# Mutating an antibody Fv against a GIY-YIG nuclease family protein

Our target is a GIY-YIG nuclease family protein from Bacteroidota.

Target sequence: MYFAYVIQCINFPDYFYKGHCENLEVRLKQHNSLKTKSNKHYAPFRIVYFEPFDTRDQAILKEKYWKTGAGRRYLQKILITVP

Starting Fv, with heavy (H:) and light (L:) chains each numbered sequentially: VH: EVKLEESGGGLVQPGGSMKLSCAASGFDFSDARMDWVRQSPEKGLEWVAEIFYIGDEIAIHYAESVKGRFTVSRDDSKSSVYLQMNSLRAEDTGIYYCSGGMLRYWGQGTLVTVSA VL: QVVLTQSPGIMSASPGEKVTITCSASSSTNLLYWFQQKPGTSPKLWIYSGSYRASGVPARFRGSGSGTSYSLTISRMEAEDAATYYCQQLWSYPWTFGGGTKLEIK

Predicted starting complex, target first:
Amino acid sequence: MYFAYVIQCINFPDYFYKGHCENLEVRLKQHNSLKTKSNKHYAPFRIVYFEPFDTRDQAILKEKYWKTGAGRRYLQKILITVP
Amino acid sequence: EVKLEESGGGLVQPGGSMKLSCAASGFDFSDARMDWVRQSPEKGLEWVAEIFYIGDEIAIHYAESVKGRFTVSRDDSKSSVYLQMNSLRAEDTGIYYCSGGMLRYWGQGTLVTVSA
Amino acid sequence: QVVLTQSPGIMSASPGEKVTITCSASSSTNLLYWFQQKPGTSPKLWIYSGSYRASGVPARFRGSGSGTSYSLTISRMEAEDAATYYCQQLWSYPWTFGGGTKLEIK
Repeated sequence: MYFAYVIQCINFPDYFYKGHCENLEVRLKQHNSLKTKSNKHYAPFRIVYFEPFDTRDQAILKEKYWKTGAGRRYLQKILITVP
Repeated sequence: EVKLEESGGGLVQPGGSMKLSCAASGFDFSDARMDWVRQSPEKGLEWVAEIFYIGDEIAIHYAESVKGRFTVSRDDSKSSVYLQMNSLRAEDTGIYYCSGGMLRYWGQGTLVTVSA
Repeated sequence: QVVLTQSPGIMSASPGEKVTITCSASSSTNLLYWFQQKPGTSPKLWIYSGSYRASGVPARFRGSGSGTSYSLTISRMEAEDAATYYCQQLWSYPWTFGGGTKLEIK
């Protein structure tokens, strides 16, 4: 099982990071332990959205979509309207 | 506002067929991962099926209990998801919910009763 | 498939009491949701990814756990918390739900 995910910086709530992984909680711990060089200045993070996939390539494709303008607008609709 | 509205439930005899519809609004439906979930007093909540895109391809998964009998489909021009249910059994009785956003949004449900 | 066993099946609590509901998985899962459902309504996502409260969920609700053992805790029961609570795993197909815990106000 693979995941495409979106994490949000707790202290800078307009900052989001999109990625993929095999284990959401392990990957979140890596982001929060400052082990990811691209994100270390924005820890801590929380998971705000994810989708599961059967293959790594499927998760990568979804991550790439979420990094486009259309994907970002879709996520804003889903995340803003969550009660 | 995201909205989901199920329709098409009712009374049906064992062995019969029924098609449920779910109309969606408030988001770009073509990007959405959609699910069917049912609920009965005997079995509680039970995930039934999901449908989504991977690039241009549709991906579909079914619960084992409905494989071969149920077919999920979508019509993006109508922002709708459908559940075609064939060879219905008494144990398929329940409230059927349409859900989206990885179960963040739920419709009101439509009741399906399979009884002789 | 992963079987989720909730305990207790039914319980009552007085206003202000601490409530703990458990969800045990037949095999390890790293992704667990909690739903609240009141009679005549659809389920509502309450806790996602094991511990994060959904929007609008009061701070008195806390999700915790990992692997095969998860819990939902209400630090101080309120009358509006009377509902049925379901856990769900999203780690391996098929997605499975627990049998529910009906929480009543005394």

Nothing here rests on a binding measurement; every structure and every effect is predicted.

## H: arginine 33 to histidine

We first assess target binding with H: arginine 33 to histidine; this variant is predicted to bind far less strongly than the starting design. In CDR-H1, H:Arg33 packs against the target's Glu51 and Pro52, forming a salt bridge with the former and a hydrogen bond to the latter's backbone. Histidine, shorter and mostly neutral, probably cannot do the same, and no reliable pose emerges.

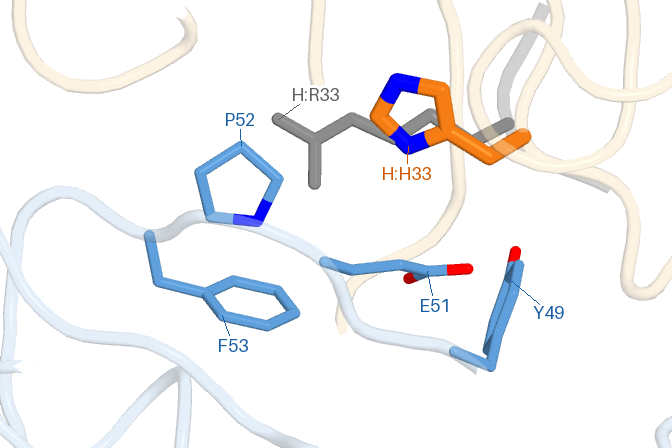
H: arginine 33 to histidine near the target's Glu51 and Pro52, with the old side chain gray, the new one orange and target residues blue. Only one of the repeated predictions is pictured each time, with dashes for its possible hydrogen bonds; the discussion ignores those that don't recur across predictions.

## H: isoleucine 54 to tryptophan

Following H: isoleucine 54 to tryptophan, the complex shows severely impaired predicted binding. H:Ile54, in CDR-H2, rests against Gln58 on a target helix. A large indole ring may not fit there, though the model cannot place this variant with confidence. We keep the starting design.

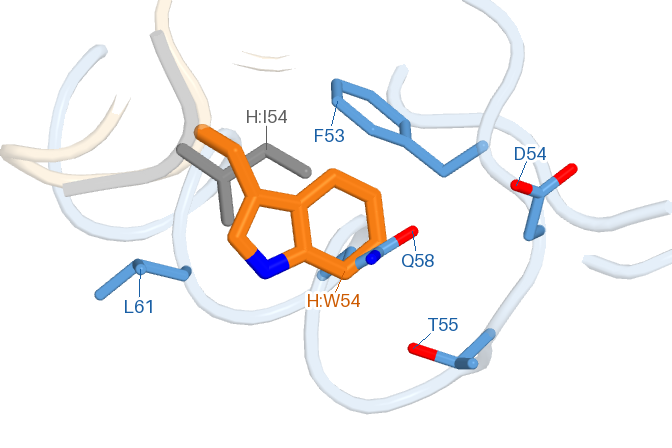
H: isoleucine 54 to tryptophan, laid onto the earlier pose, near the target's Phe53, Gln58 and Leu61.

## L: tryptophan 91 to leucine

With L: tryptophan 91 to leucine applied, binding is predicted to be enhanced. The tryptophan, in CDR-L3, lies against the target's Phe3 and Asn23; leucine keeps Phe3 and trades Asn23 for Phe50. A compact hydrophobic side chain may nestle better between these rings. Neighbors adjust too: L:Leu90 meets Phe50, while L:Leu31 leaves both rings. This becomes the best design so far.

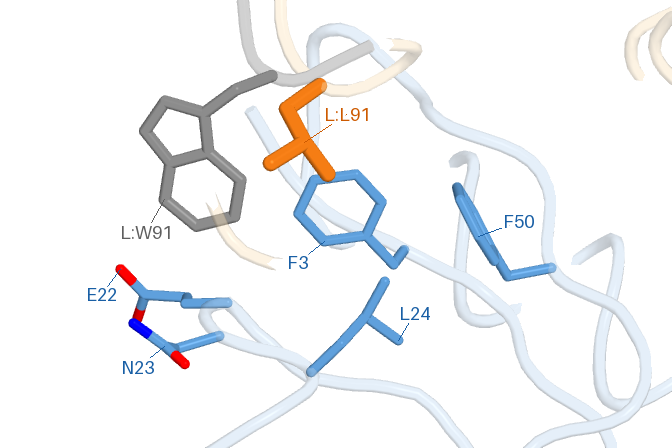
L: tryptophan 91 to leucine beside the target's Phe3, Asn23 and Phe50.

## H: aspartate 31 to histidine

When introduced into this binder, H: aspartate 31 to histidine improves predicted binding. The aspartate, in CDR-H1, hydrogen-bonds to the target's Tyr65 and packs against both Tyr65 and Tyr74. Histidine keeps only the Tyr65 packing, so the contacts don't explain the gain. Perhaps a neutral ring suits this aromatic patch better than a charge. We carry it forward.

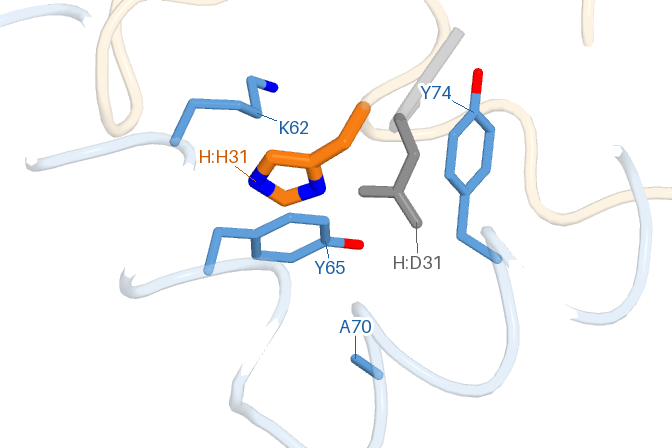
H: aspartate 31 to histidine near the target's Tyr65 and Tyr74.

## H: arginine 33 to glutamine, H: glycine 55 to valine, L: tyrosine 52 to lysine

Let's talk about H: arginine 33 to glutamine, H: glycine 55 to valine and L: tyrosine 52 to lysine. Together they badly hurt predicted binding relative to the best design so far, and leave no trustworthy pose. Glutamine cannot form the salt bridge to the target's Glu51. But valine also adds bulk where glycine grazes the target's Leu61, and lysine replaces a ring lying against its Arg46 with a like charge. Any of these could contribute.

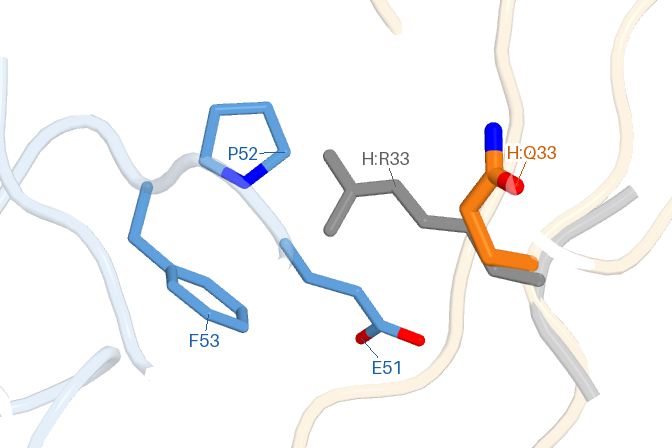
H: arginine 33 to glutamine near the target's Glu51, Pro52 and Phe53.

## H: arginine 104 to glutamine

Next we assess H: arginine 104 to glutamine; the variant is predicted to bind about as strongly as the best design so far. This CDR-H3 arginine hydrogen-bonds to the backbone of the target's Val48 and leans on Tyr49 and Val82. Glutamine settles against the target's Ile80 instead, as does L:Leu45. The new packing may offset the losses, and the charge seems dispensable. The arginine stays.

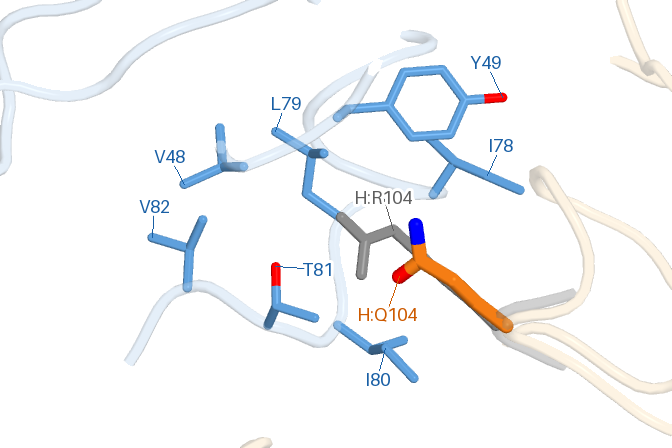
H: arginine 104 to glutamine among the target's Val48, Tyr49, Ile80 and Val82.

## H: alanine 32 to serine, H: arginine 33 to asparagine, L: leucine 91 to glycine

Following H: alanine 32 to serine, H: arginine 33 to asparagine and L: leucine 91 to glycine, the complex shows much weaker predicted binding than the best design so far. Serine moves closer to the target's Tyr74, but asparagine hardly reaches Glu51 and Pro52, and glycine gives up the packing on Phe3. Shortening two interface side chains probably costs more than the new contacts return, though we cannot apportion the loss.

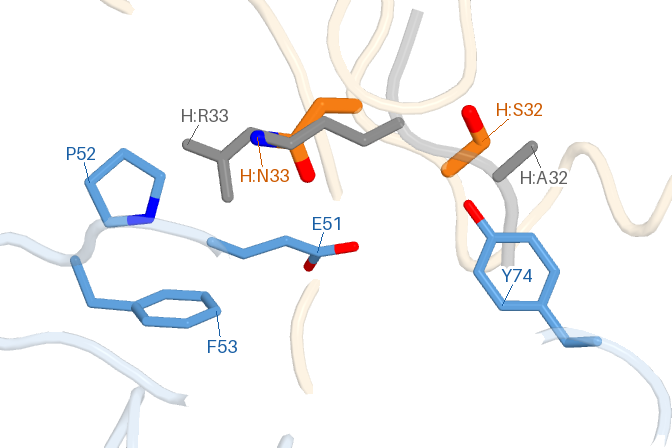
H: arginine 33 to asparagine and H: alanine 32 to serine, with the target's Glu51, Pro52 and Tyr74.

## H: arginine 33 to asparagine, H: arginine 104 to leucine, L: leucine 91 to tryptophan

With H: arginine 33 to asparagine, H: arginine 104 to leucine and L: leucine 91 to tryptophan applied, binding is expected to fall far below the best design so far. Asparagine touches the target's Glu51 without the salt bridge or the bond to Pro52. H:Leu104 keeps the packing on Tyr49 and Val82 but loses the backbone hydrogen bond, and L:Trp91 still meets Phe3. Position 33 is a likely culprit, although this variant also undoes an earlier gain.

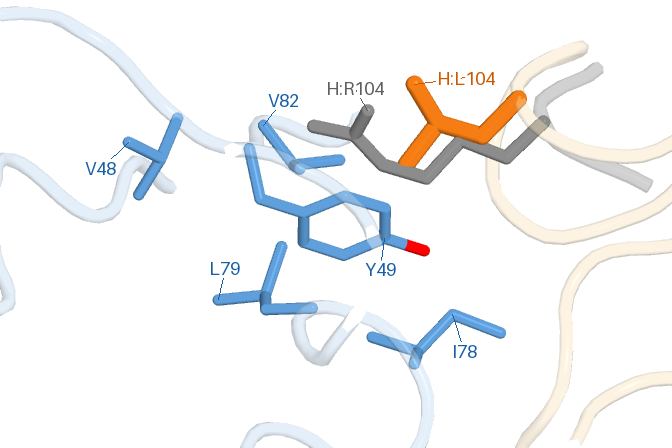
H: arginine 104 to leucine near the target's Val48, Tyr49 and Val82.

## L: tyrosine 93 to arginine

When introduced into the best design so far, L: tyrosine 93 to arginine has little effect on predicted binding. This CDR-L3 position exchanges packing on the target's Met1 for a salt bridge with Asp54. An ion pair also costs the removal of water from both charges, so the trade may be roughly even. We keep tyrosine.

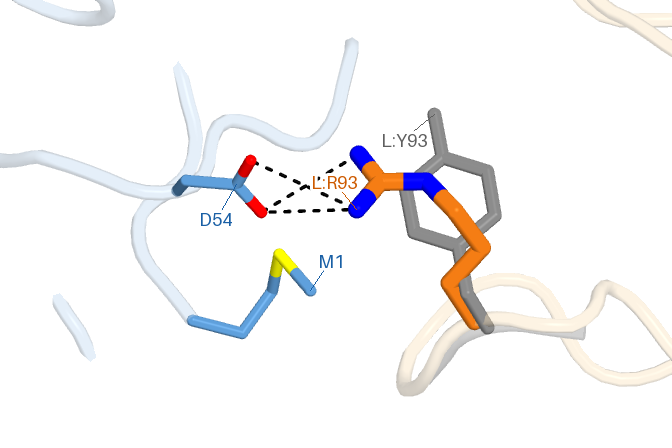
L: tyrosine 93 to arginine with the target's Met1 and Asp54.

## H: alanine 32 to serine, H: glycine 101 to threonine, L: asparagine 30 to leucine

Let's talk about H: alanine 32 to serine, H: glycine 101 to threonine and L: asparagine 30 to leucine. As a set, they help predicted binding. Serine, like alanine, only brushes the target's Tyr74. Threonine gives CDR-H3 a side chain against Ile78, and leucine in CDR-L1 adds Leu24 to the existing Glu25 contact.

The pose also shifts. H:Asp28 and H:His31 engage the target's Tyr74, while H:Arg104 and H:Tyr105 lose hydrogen bonds to its backbone. Better hydrophobic packing plausibly helps, but no single mutation can take the credit. All three enter the best design so far.

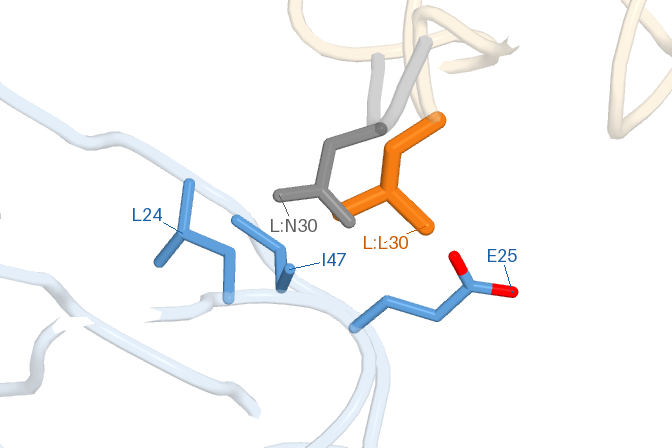
L: asparagine 30 to leucine near the target's Leu24 and Glu25, with the old binder laid onto the new pose.

## H: arginine 33 to methionine, L: arginine 53 to tyrosine, L: serine 55 to phenylalanine

We now assess H: arginine 33 to methionine, L: arginine 53 to tyrosine and L: serine 55 to phenylalanine; the variant is predicted to bind far less strongly than the best design so far. Methionine reaches the target's Glu51 and Phe53 but makes neither of arginine's polar bonds. In CDR-L2, the new rings only skim the target's loop around Ile80 and Val82, where the old residues pack. Either loss could matter.

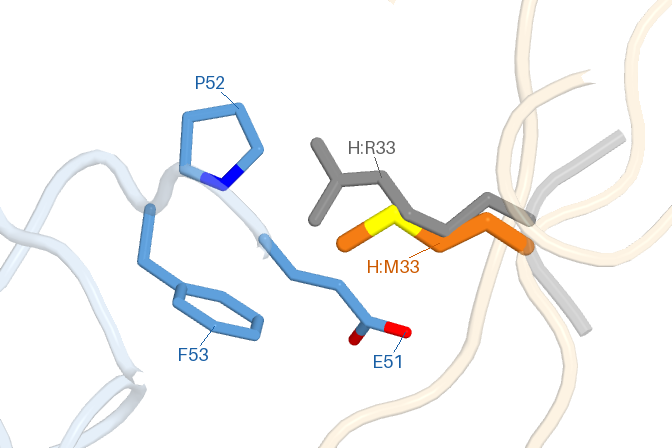
H: arginine 33 to methionine near the target's Glu51, Pro52 and Phe53.

## H: methionine 102 to glycine

Following H: methionine 102 to glycine, the complex shows impaired predicted binding against the best design so far. This CDR-H3 methionine lies along a target strand, covering Tyr49, Glu51 and Pro52. Glycine makes no lasting contact, so it probably leaves a gap, and it may also loosen the loop.

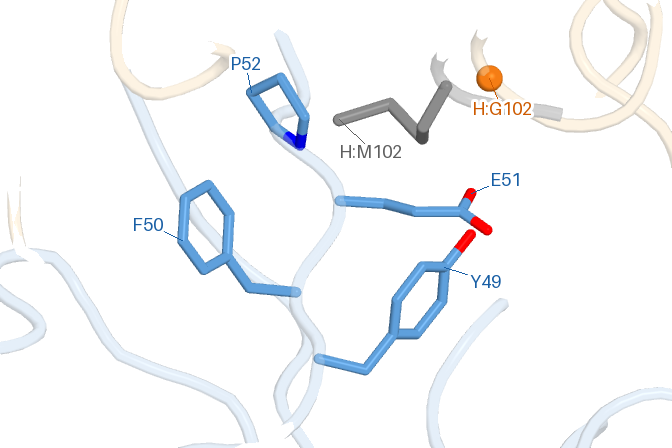
H: methionine 102 to glycine beside the target's Tyr49, Glu51 and Pro52.

## H: arginine 33 to tryptophan, H: methionine 102 to valine, L: serine 51 to glutamine

With H: arginine 33 to tryptophan, H: methionine 102 to valine and L: serine 51 to glutamine applied, predicted binding is sharply reduced from the best design so far. Tryptophan covers the target's Glu51, Pro52 and Phe53, but without arginine's polar bonds. Valine falls short of Pro52, and glutamine loses serine's faint contact with Arg46. The pose moves, pulling H:Asp28 and H:His31 off Tyr74. Broad packing at position 33 apparently cannot rescue this combination.

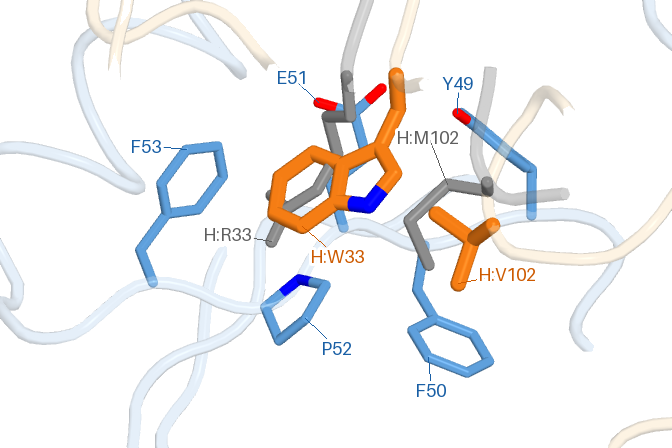
H: arginine 33 to tryptophan and H: methionine 102 to valine along the target's Tyr49 to Phe53.

## H: threonine 101 to phenylalanine, L: tyrosine 48 to isoleucine, L: arginine 53 to valine

When introduced together, H: threonine 101 to phenylalanine, L: tyrosine 48 to isoleucine and L: arginine 53 to valine leave predicted binding about level with the best design so far. Phenylalanine extends the contact with the target's Ile78 to Tyr74 and Lys77, while H:Asp28 and H:His31 lose Tyr74. The smaller light-chain residues give up packing on Leu79 and Val82. Gains and losses may cancel, and we retain none of these mutations.

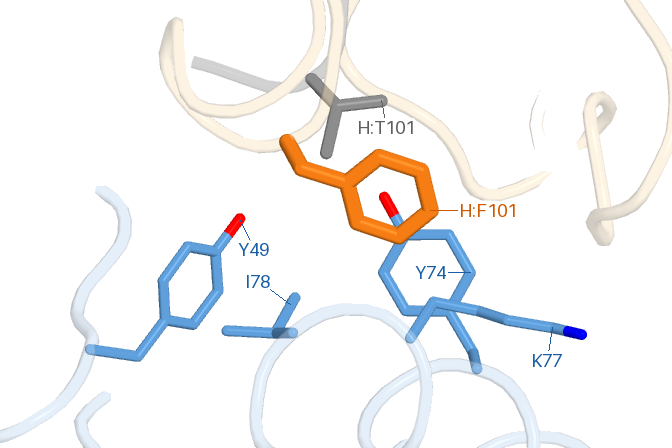
H: threonine 101 to phenylalanine near the target's Tyr74, Lys77 and Ile78.

## L: serine 55 to lysine

Let's talk about L: serine 55 to lysine. It makes no real difference to predicted binding. Both residues rest against the target's Ile80, and the added charge finds no partner, which may explain the tie. The best design so far keeps serine.

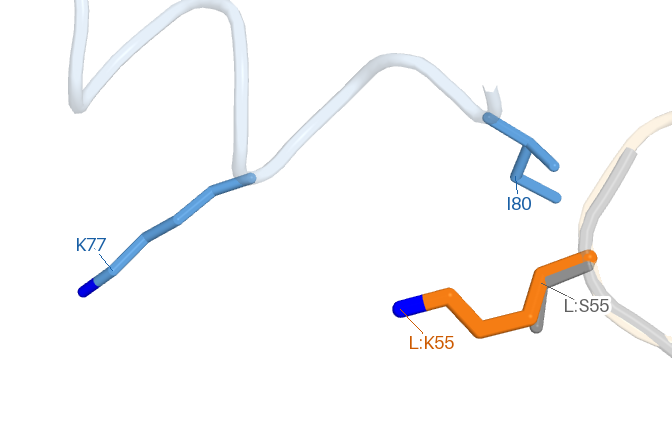
L: serine 55 to lysine with the target's Lys77 and Ile80.

## H: arginine 33 to isoleucine

Here we assess H: arginine 33 to isoleucine; the variant is predicted to bind far less strongly than the best design so far. Isoleucine still touches the target's Glu51, but the salt bridge and the hydrogen bond to Pro52 disappear. With no other mutation present, this is good evidence that hydrophobic contact cannot replace arginine's polar interactions.

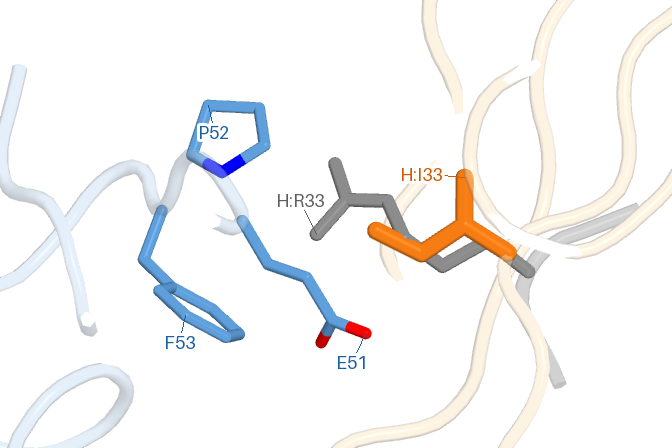
H: arginine 33 to isoleucine near the target's Glu51, Pro52 and Phe53.

## H: serine 32 to alanine

Following H: serine 32 to alanine, the complex shows essentially unchanged predicted binding against the best design so far. Either residue only grazes the target's Tyr74. Serine stays, but the earlier gain that included it probably comes from H:Thr101, L:Leu30 or both.

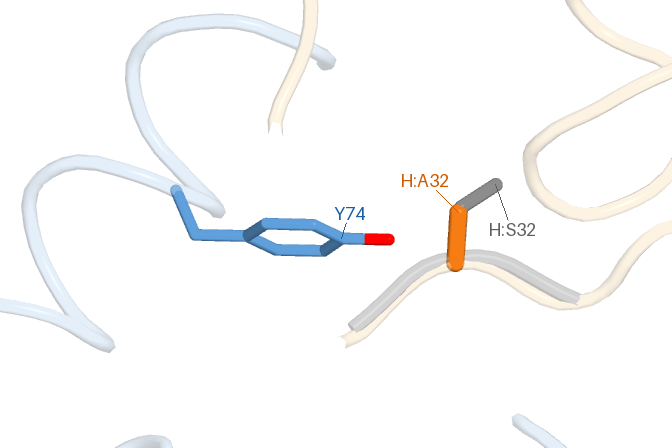
H: serine 32 to alanine beside the target's Tyr74.

## What the predictions favor

The best design overall carries H:His31, H:Ser32, H:Thr101, L:Leu30 and L:Leu91. Its modelled interface is confident, and its predicted binding is far better than at the start.

Final sequence: VH: EVKLEESGGGLVQPGGSMKLSCAASGFDFSHSRMDWVRQSPEKGLEWVAEIFYIGDEIAIHYAESVKGRFTVSRDDSKSSVYLQMNSLRAEDTGIYYCSGTMLRYWGQGTLVTVSA VL: QVVLTQSPGIMSASPGEKVTITCSASSSTLLLYWFQQKPGTSPKLWIYSGSYRASGVPARFRGSGSGTSYSLTISRMEAEDAATYYCQQLLSYPWTFGGGTKLEIK

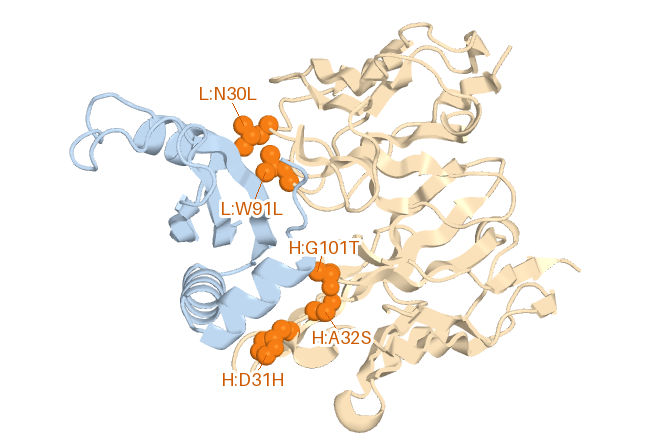
The final complex, with the target pale blue, the binder pale orange and side chains that differ from the start as orange spheres.

Above all, the predictions favor arginine at H:33, whose long, positive side chain bonds to the target's Glu51 and the Pro52 backbone. Every variant replacing it fares far worse. Beside it, they favor a hydrophobic side chain such as H:Met102 along the same strand.

Around this core, they favor moderately sized side chains: H:Ile54 against the target's Phe53 and the Gln58 helix, L:Leu91 against Phe3 and Phe50, and H:His31 against Tyr65 and Tyr74. H:Thr101 on Ile78 and L:Leu30 on Leu24 are supported only jointly. H:32, H:104, L:55 and L:93 each tolerate the substitution tested alone, and the added positive charges bring no predicted gain.

The changes to avoid, according to these predictions, are tryptophan at H:54 or L:91, glycine at H:102, and any loss of the salt bridge from H:Arg33 to the target's Glu51.